The target is a DUF4158 domain-containing protein from the Bacillus cereus group, and the sequence shown may be a single domain of it.

Target sequence: MKKNWTEDELLENFILVDIERKLIGNKTGASRLGFTVLLKYFQYEARFPVEKNDIPKTVVEYIAKQLNLSSDLFDQYRWGSEERNYTYHRKQIRDFFSLKSLLIQKESAWNNG

Starting nanobody (VHH), numbered sequentially along the chain: QVQLQESGGGLVQSGGSLRLSCAASRNISSAYRMGWYRQAPGNQRELVASIYIDGTTIYVDSVKGRFTISRDIAENTVYLQMNSLNPEDTAVYYCKGIFITGGFLEKYWGKGTQVTVSS

Backbone model:
Amino acid sequence: MKKNWTEDELLENFILVDIERKLIGNKTGASRLGFTVLLKYFQYEARFPVEKNDIPKTVVEYIAKQLNLSSDLFDQYRWGSEERNYTYHRKQIRDFFSLKSLLIQKESAWNNG
Amino acid sequence: QVQLQESGGGLVQSGGSLRLSCAASRNISSAYRMGWYRQAPGNQRELVASIYIDGTTIYVDSVKGRFTISRDIAENTVYLQMNSLNPEDTAVYYCKGIFITGGFLEKYWGKGTQVTVSS
């Protein structure tokens, strides 16, 4: 992921929409921020980050602001294949983009846009 | 593979209006996000407006109140209504689509359509 982001690029790529907020659900603290960073990174790169340094600080800050969280909580998010929450969060994100219910049926969601 | 085809560009006087269309070769009900971008000579390609799968629309400040992004699922098309055009809106306008394919996200660009606003 590139390091430099304009405000318009942050808006374009990292704004949280209602369907994403529903997926985030009732997660709190470091899990809430860490999950959301993984979600938006995956949306942008079509893959998960290898390490935390793959995500620029400005991107983490932009996401954290929308969640009313300190960006420092991302340092507390436990990372790696051995971490139960990390593994579960990645599965949730892949499942979200695989669910037929995410795909809009012709009569409802598109007519409101 | 998805093809995106823009149309509706042209020459227009300042204060005028144009409507851009982006026809997709794949059902846009699977488009997580679609958007309009523009590139003037010597500049980077920049966001103009986006529409998410849930109908949420996003606009950059320079076009708010003048431009409207919309879609028609039955026509498989995304639109950009551009009003109160000024010479600074002169650019090649591109359609972008981010489509869900088998649990992955795939990005596609159109070839672009020229918009020229004369003073």

All structures here are computer models, and every effect on binding is predicted from them rather than measured.

## Mutant 1: Tyr32Arg

Tyr32Arg, in CDR1, is predicted to destabilize the complex severely. In the starting design, Tyr32 hydrogen bonds to the target's Glu20 and rests against its Gln43, Phe96 and Phe97. The mutant yields no reliable binding pose, so arginine's contacts cannot be described. Arginine could in principle pair with Glu20, but a flexible, charged chain is probably a poor substitute for a flat ring beside two phenylalanines. The starting sequence remains the working design.

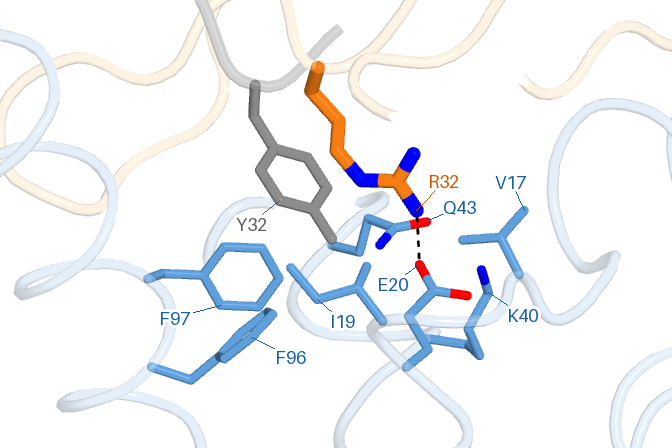
Tyr32Arg, with the old side chain in gray, the new one in orange, and target residues including Glu20, Gln43, Phe96 and Phe97 in blue. These views use one predicted model apiece and draw its polar contacts as dashes; only those that persist from model to model count as bonds in the text.

## Mutant 2: Ile100Val

The CDR3 mutation Ile100Val is predicted to leave binding essentially unchanged. Ile100 lies against the target's Phe97, whereas valine, one carbon smaller, only grazes it. The position appears to tolerate a slightly smaller hydrophobic side chain. The mutation is not kept.

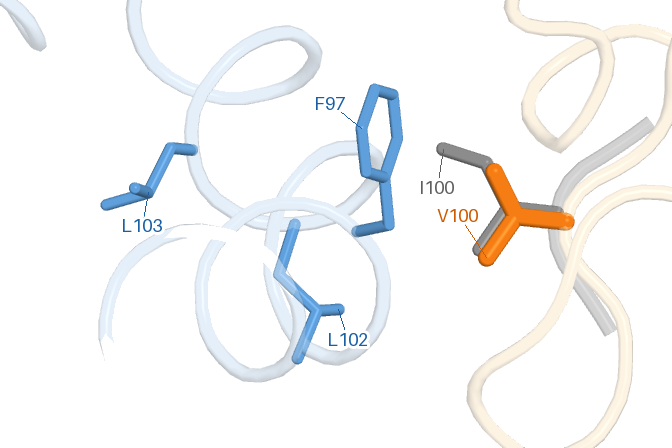
Ile100Val beside the target's Phe97, Leu102 and Leu103.

## Mutant 3: Arg33Lys

Arg33Lys, in CDR1, is predicted to strengthen binding. Arg33 hydrogen bonds to the target's Asn13 and to the backbone of its Glu12. Lysine keeps the positive charge and the backbone bond but gives up Asn13. The contacts do not explain the gain, although a side chain without arginine's broad guanidinium group may be easier to accommodate. This mutant becomes the working design.

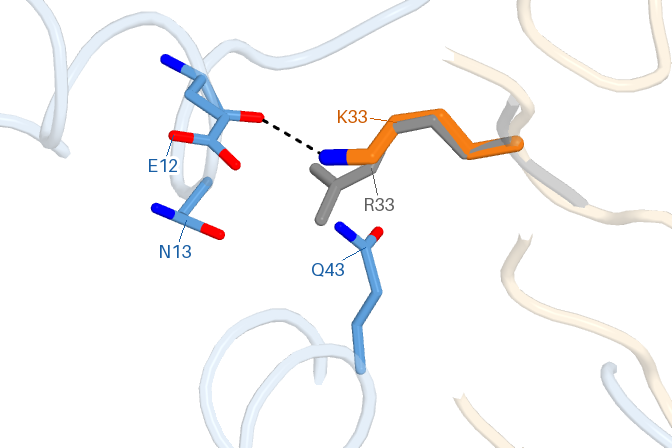
Arg33Lys with the target's Glu12, Asn13 and Gln43.

## Mutant 4: Thr56Ser

With Thr56Ser in CDR2, no appreciable change in binding is predicted. Threonine and serine both touch Val17 in a target loop, and the binder's Ile58 also reaches Val17 in the mutant. Threonine's extra methyl group therefore seems dispensable. The working design retains Thr56.

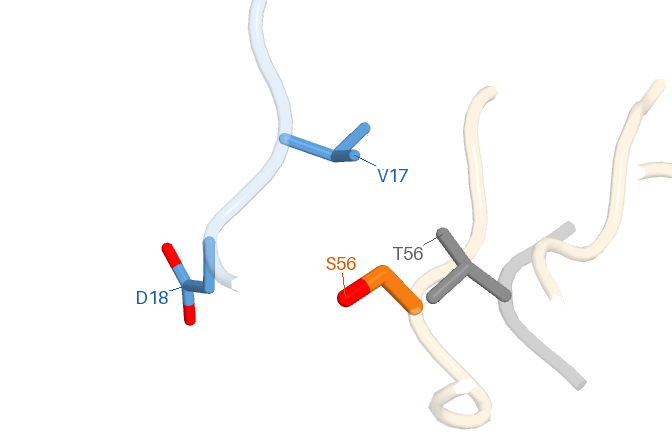
Thr56Ser next to the target's Val17 and Asp18.

## Mutant 5: Tyr32His

The Tyr32His mutant is expected to be a much weaker binder. In the working design, Tyr32 contacts the target's Ile19, Gln43, Phe96 and Phe97 and hydrogen bonds to Glu20. The mutant docks differently, and His32 lies against the target's Ile15 instead.

Histidine is aromatic, but it is shorter and more polar than tyrosine, and probably cannot both cover the phenylalanines and reach Glu20. Together with the arginine result, this suggests that Tyr32 anchors the pose. It stays in place.

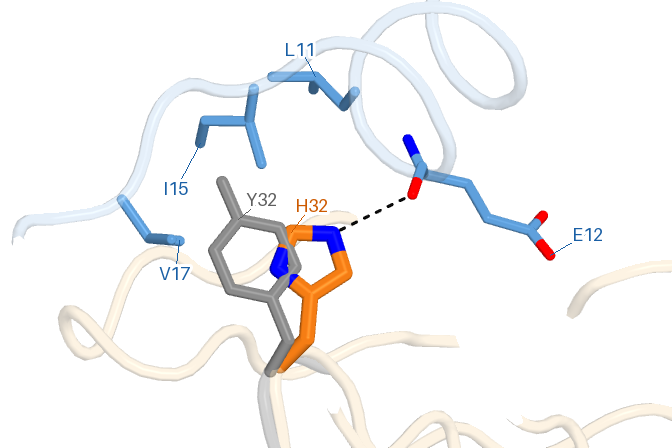
Tyr32His, with the old binder superimposed on the new pose, near the target's Leu11, Glu12, Ile15 and Val17.

## Mutant 6: Ile58Val + Gly102Asp

Ile58Val + Gly102Asp is predicted to have little net effect on the stability of the complex. Ile58, in CDR2, touches the target's Leu11 and Ile15, while the shorter valine reaches only Leu11. At CDR3 position 102, neither glycine nor aspartate makes a consistent contact with the target, so the added charge has no evident partner. Neither mutation is carried forward.

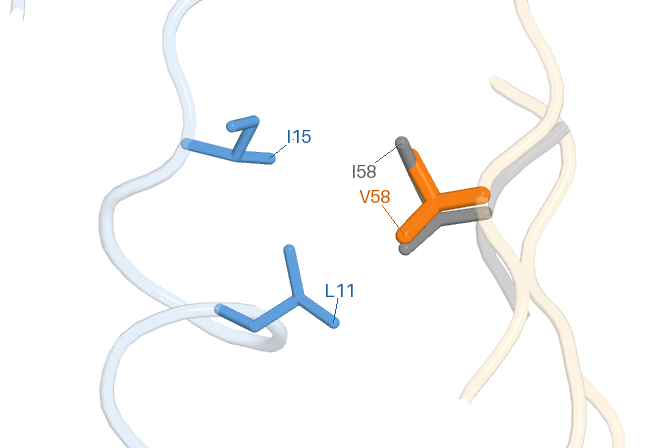
Ile58Val with the target's Leu11 and Ile15.

## Mutant 7: Ile58Val + Ile100Val

The Ile58Val + Ile100Val mutant is expected to bind about as well as the working design. Val58 again keeps the target's Leu11 and loses Ile15. Ile100, which sits against the target's Ser101 in the Lys33 background, gives way to a valine that contacts Phe97, Ser98 and Leu102. These surroundings look better suited to a nonpolar side chain, but the pair brings no net gain and is set aside.

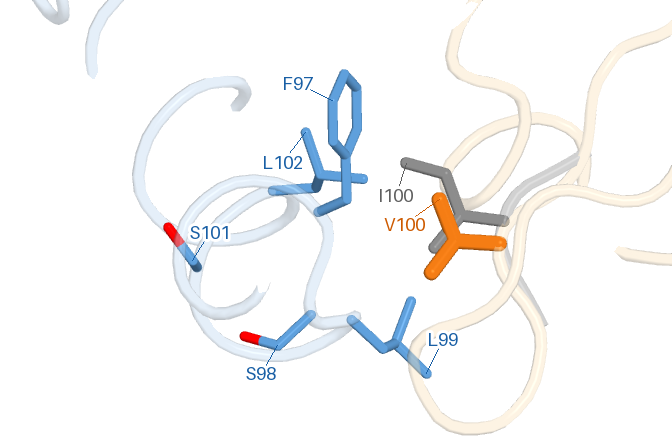
Ile100Val with the target's Phe97, Ser98, Leu99, Ser101 and Leu102.

## Mutant 8: Gly103Thr

Gly103Thr, in CDR3, is predicted neither to boost nor to diminish binding. Gly103 only brushes the target's Phe42, Phe97 and Ser98, and threonine keeps just a faint contact with Ser98. The position appears to have room for a small side chain without offering it a useful partner. Glycine is retained.

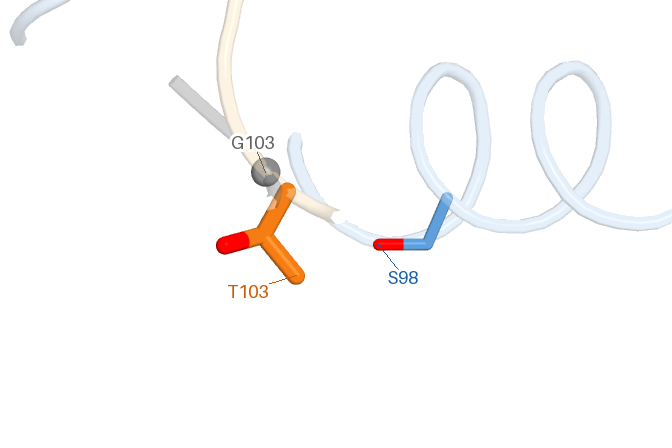
Gly103Thr near the target's Ser98.

## Mutant 9: Tyr52Ser

The CDR2 mutation Tyr52Ser is predicted to weaken binding sharply. Tyr52 lies against the target's Val17, and serine still touches that residue. Elsewhere, the hydrogen bond from the binder's Lys107 to the backbone of the target's Tyr44 is lost.

Serine covers far less surface than tyrosine, so the surviving contact is probably a much poorer one. The change in CDR3 also suggests that the ring helps seat the nanobody as a whole. The working design keeps Tyr52.

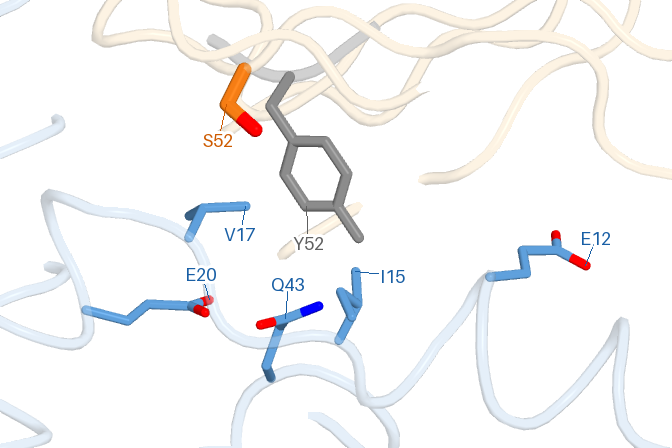
Tyr52Ser with the target's Glu12, Ile15, Val17, Glu20 and Gln43.

## Mutant 10: Gly103Ser

For Gly103Ser, the predicted stability of the complex is about the same as before. Glycine's glancing contacts with the target's Phe42, Phe97 and Ser98 become equally light ones with Phe42 and Arg94. As with threonine, the added hydroxyl finds no hydrogen-bond partner on the target. The mutation is not adopted.

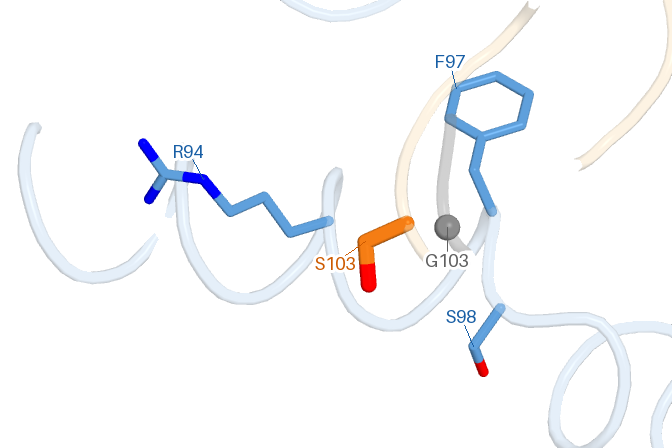
Gly103Ser near the target's Arg94, Phe97 and Ser98.

## Mutant 11: Ile98Leu + Ile100Val

Ile98Leu + Ile100Val, both in CDR3, is predicted to stabilize the complex. Ile98 has no consistent target contact, and leucine just reaches the target's Gln43. Position 100 moves from the target's polar Ser101 to a hydrophobic patch formed by Phe97, Leu99 and Leu102. Elsewhere, the binder's Ser29 gains contact with the target's Lys106, and its Ile53 with Leu102.

A better fit against this patch is a plausible source of the gain. However, Ile100Val brings no benefit in mutants 2 and 7, and Ile98Leu is not tested alone, so the credit belongs to the pair. Both mutations join Lys33 in the working design.

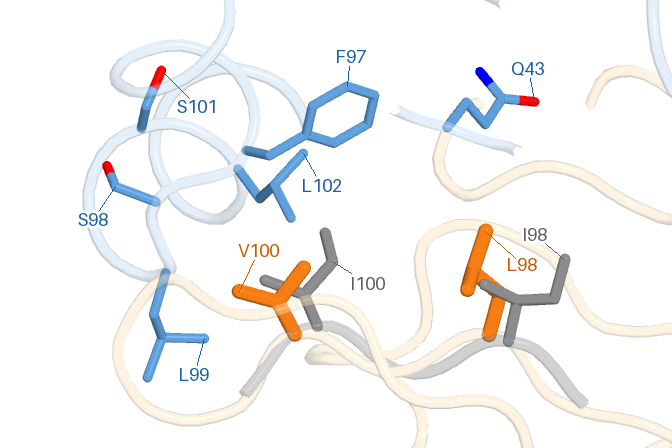
Ile98Leu + Ile100Val with the target's Gln43, Phe97, Ser98, Leu99, Ser101 and Leu102.

## Mutant 12: Ile58Val

On its own, Ile58Val is predicted to make little difference to binding. Once more, valine holds on to the target's Leu11 but falls short of Ile15. With no second mutation to mask an effect, this result indicates that the Ile15 contact contributes little. Ile58 remains.

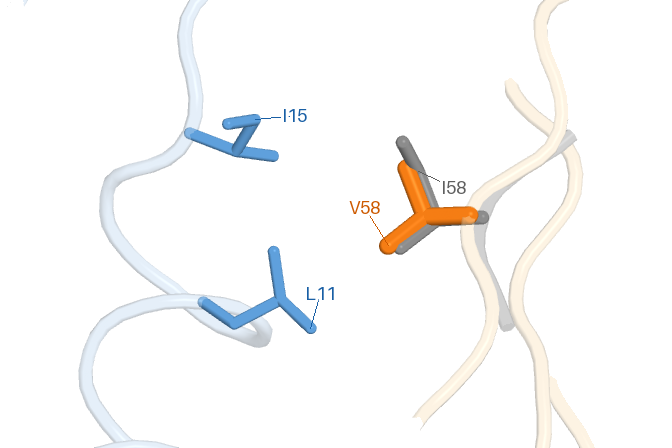
Ile58Val beside the target's Leu11 and Ile15.

## Mutant 13: Leu105Tyr

Leu105Tyr, in CDR3, is predicted to diminish binding. Leu105 nestles against the target's Phe42, Gln43 and Phe97. Tyrosine preserves these contacts, adds Ala46, and hydrogen bonds to the backbone of Phe42, Gln43 and Tyr44.

The richer set of contacts does not account for the loss. The larger, rigid ring may crowd the site, or the new bonds may not repay the cost of removing water from polar groups. Leucine is kept.

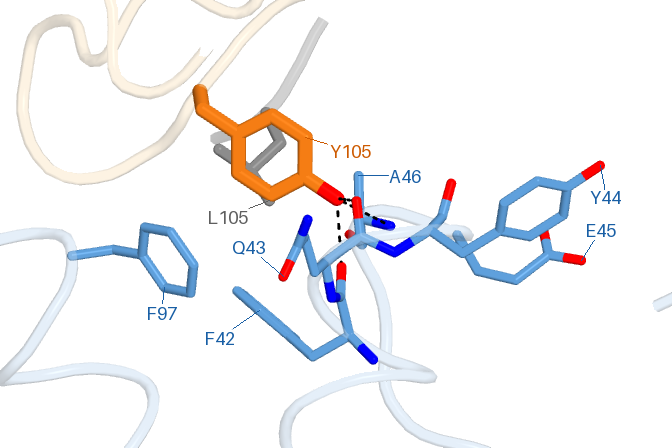
Leu105Tyr with the target's Phe42, Gln43, Tyr44, Ala46 and Phe97.

## Mutant 14: Ser30Asp

The CDR1 mutant Ser30Asp is expected to be neither a stronger nor a weaker binder. Ser30 makes only marginal contact with the target's Leu99. Aspartate forms a salt bridge with the target's Lys106, and the binder's Ser29 gains a backbone hydrogen bond to the same lysine. If these interactions are exposed, competition from water could explain why they add so little. The working design is unchanged.

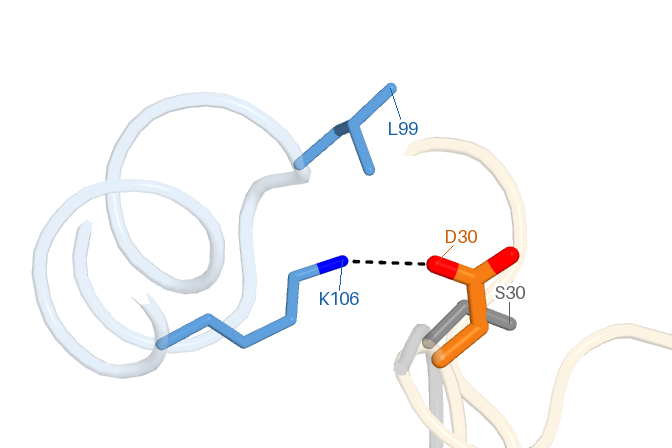
Ser30Asp with the target's Leu99 and Lys106.

## Mutant 15: Tyr32Gln + Leu105Phe

Tyr32Gln + Leu105Phe is predicted to destabilize the complex greatly. In the working design, Tyr32 hydrogen bonds to the target's Glu20 and lies against Glu20, Gln43, Phe96 and Phe97, while Leu105 contacts Phe42, Gln43 and Phe97. No dependable pose emerges for the mutant.

Glutamine can form hydrogen bonds but has no ring, and phenylalanine adds bulk where tyrosine is already unfavorable. The earlier results at position 32 make the loss of Tyr32 a likely contributor, but the two effects cannot be separated. Both mutations are dropped.

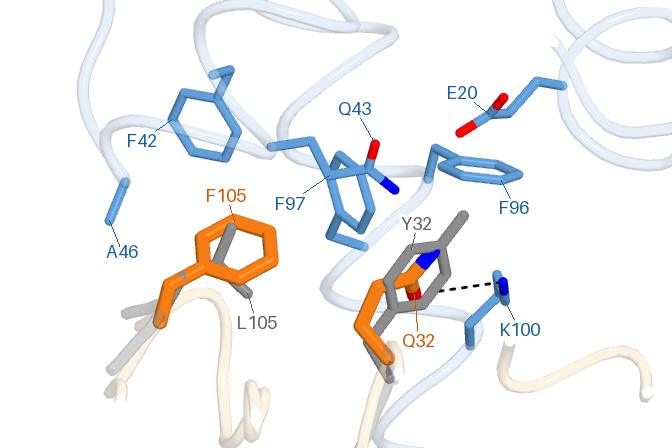
Tyr32Gln + Leu105Phe among target residues including Glu20, Phe42, Gln43, Phe96 and Phe97.

## Mutant 16: Lys33Ile

Lys33Ile is predicted to leave binding at about the same strength. Lysine's hydrogen bond to the backbone of the target's Glu12 disappears, and isoleucine only skims Gln43. The binder's Ile58 also gains contact with the target's Val17. Neither the charge nor the hydrogen bond at position 33 seems essential, which suggests that the earlier gain comes more from removing arginine than from introducing lysine. Lys33 is retained.

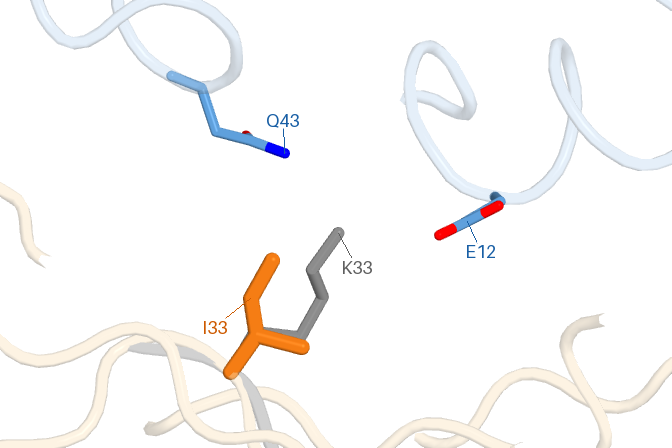
Lys33Ile with the target's Glu12 and Gln43.

## Final design

The best design overall is mutant 11, which carries Arg33Lys + Ile98Leu + Ile100Val. It is expected to be a stronger binder than the starting nanobody, and its interface is modelled with confidence.

Final sequence: QVQLQESGGGLVQSGGSLRLSCAASRNISSAYKMGWYRQAPGNQRELVASIYIDGTTIYVDSVKGRFTISRDIAENTVYLQMNSLNPEDTAVYYCKGLFVTGGFLEKYWGKGTQVTVSS

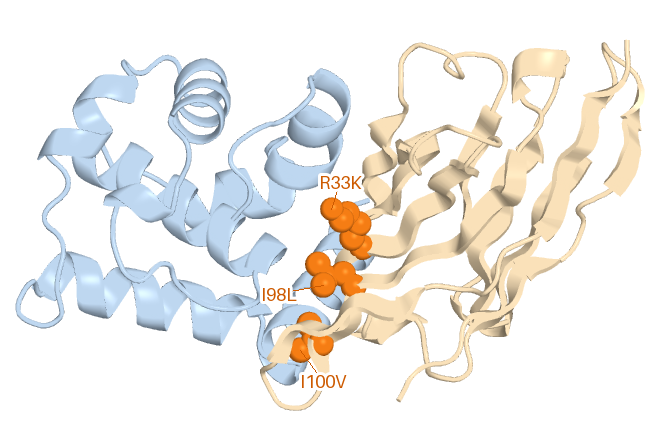
The final complex, with the target in pale blue, the binder in pale orange and the side chains that differ from the start as orange spheres.

## What the target favors

The predictions favor, above all, keeping the binder's two tyrosines at positions 32 and 52. Tyr32 combines a ring against the target's Gln43, Phe96 and Phe97 with a hydrogen bond to Glu20. Tyr52 supplies a large side chain against the target's Val17.

In CDR3, the preference is for aliphatic side chains: Leu105 against the target's Phe42, Gln43 and Phe97, and Val100, paired with Leu98, against its Phe97, Leu99 and Leu102. At binder position 33, lysine is favored over arginine, and isoleucine does about as well as lysine.

The target's Glu12 is held by a salt bridge from the binder's Lys96 and a hydrogen bond from its framework Tyr37, while the binder's Lys107 bonds to the backbone of the target's Tyr44. These binder residues are never mutated, so their importance is untested. The same is true of framework Glu46, which sits close to the like charge of the target's Asp8.

Binder positions 30, 56, 58, 102 and 103 tolerate the substitutions tried but show no predicted gain. The changes to avoid are replacing Tyr32, shrinking Tyr52 and placing tyrosine, or possibly any aromatic ring, at position 105. Extra polar contacts are an unreliable guide here, since neither the new salt bridge at position 30 nor the new hydrogen bonds at position 105 are predicted to strengthen binding.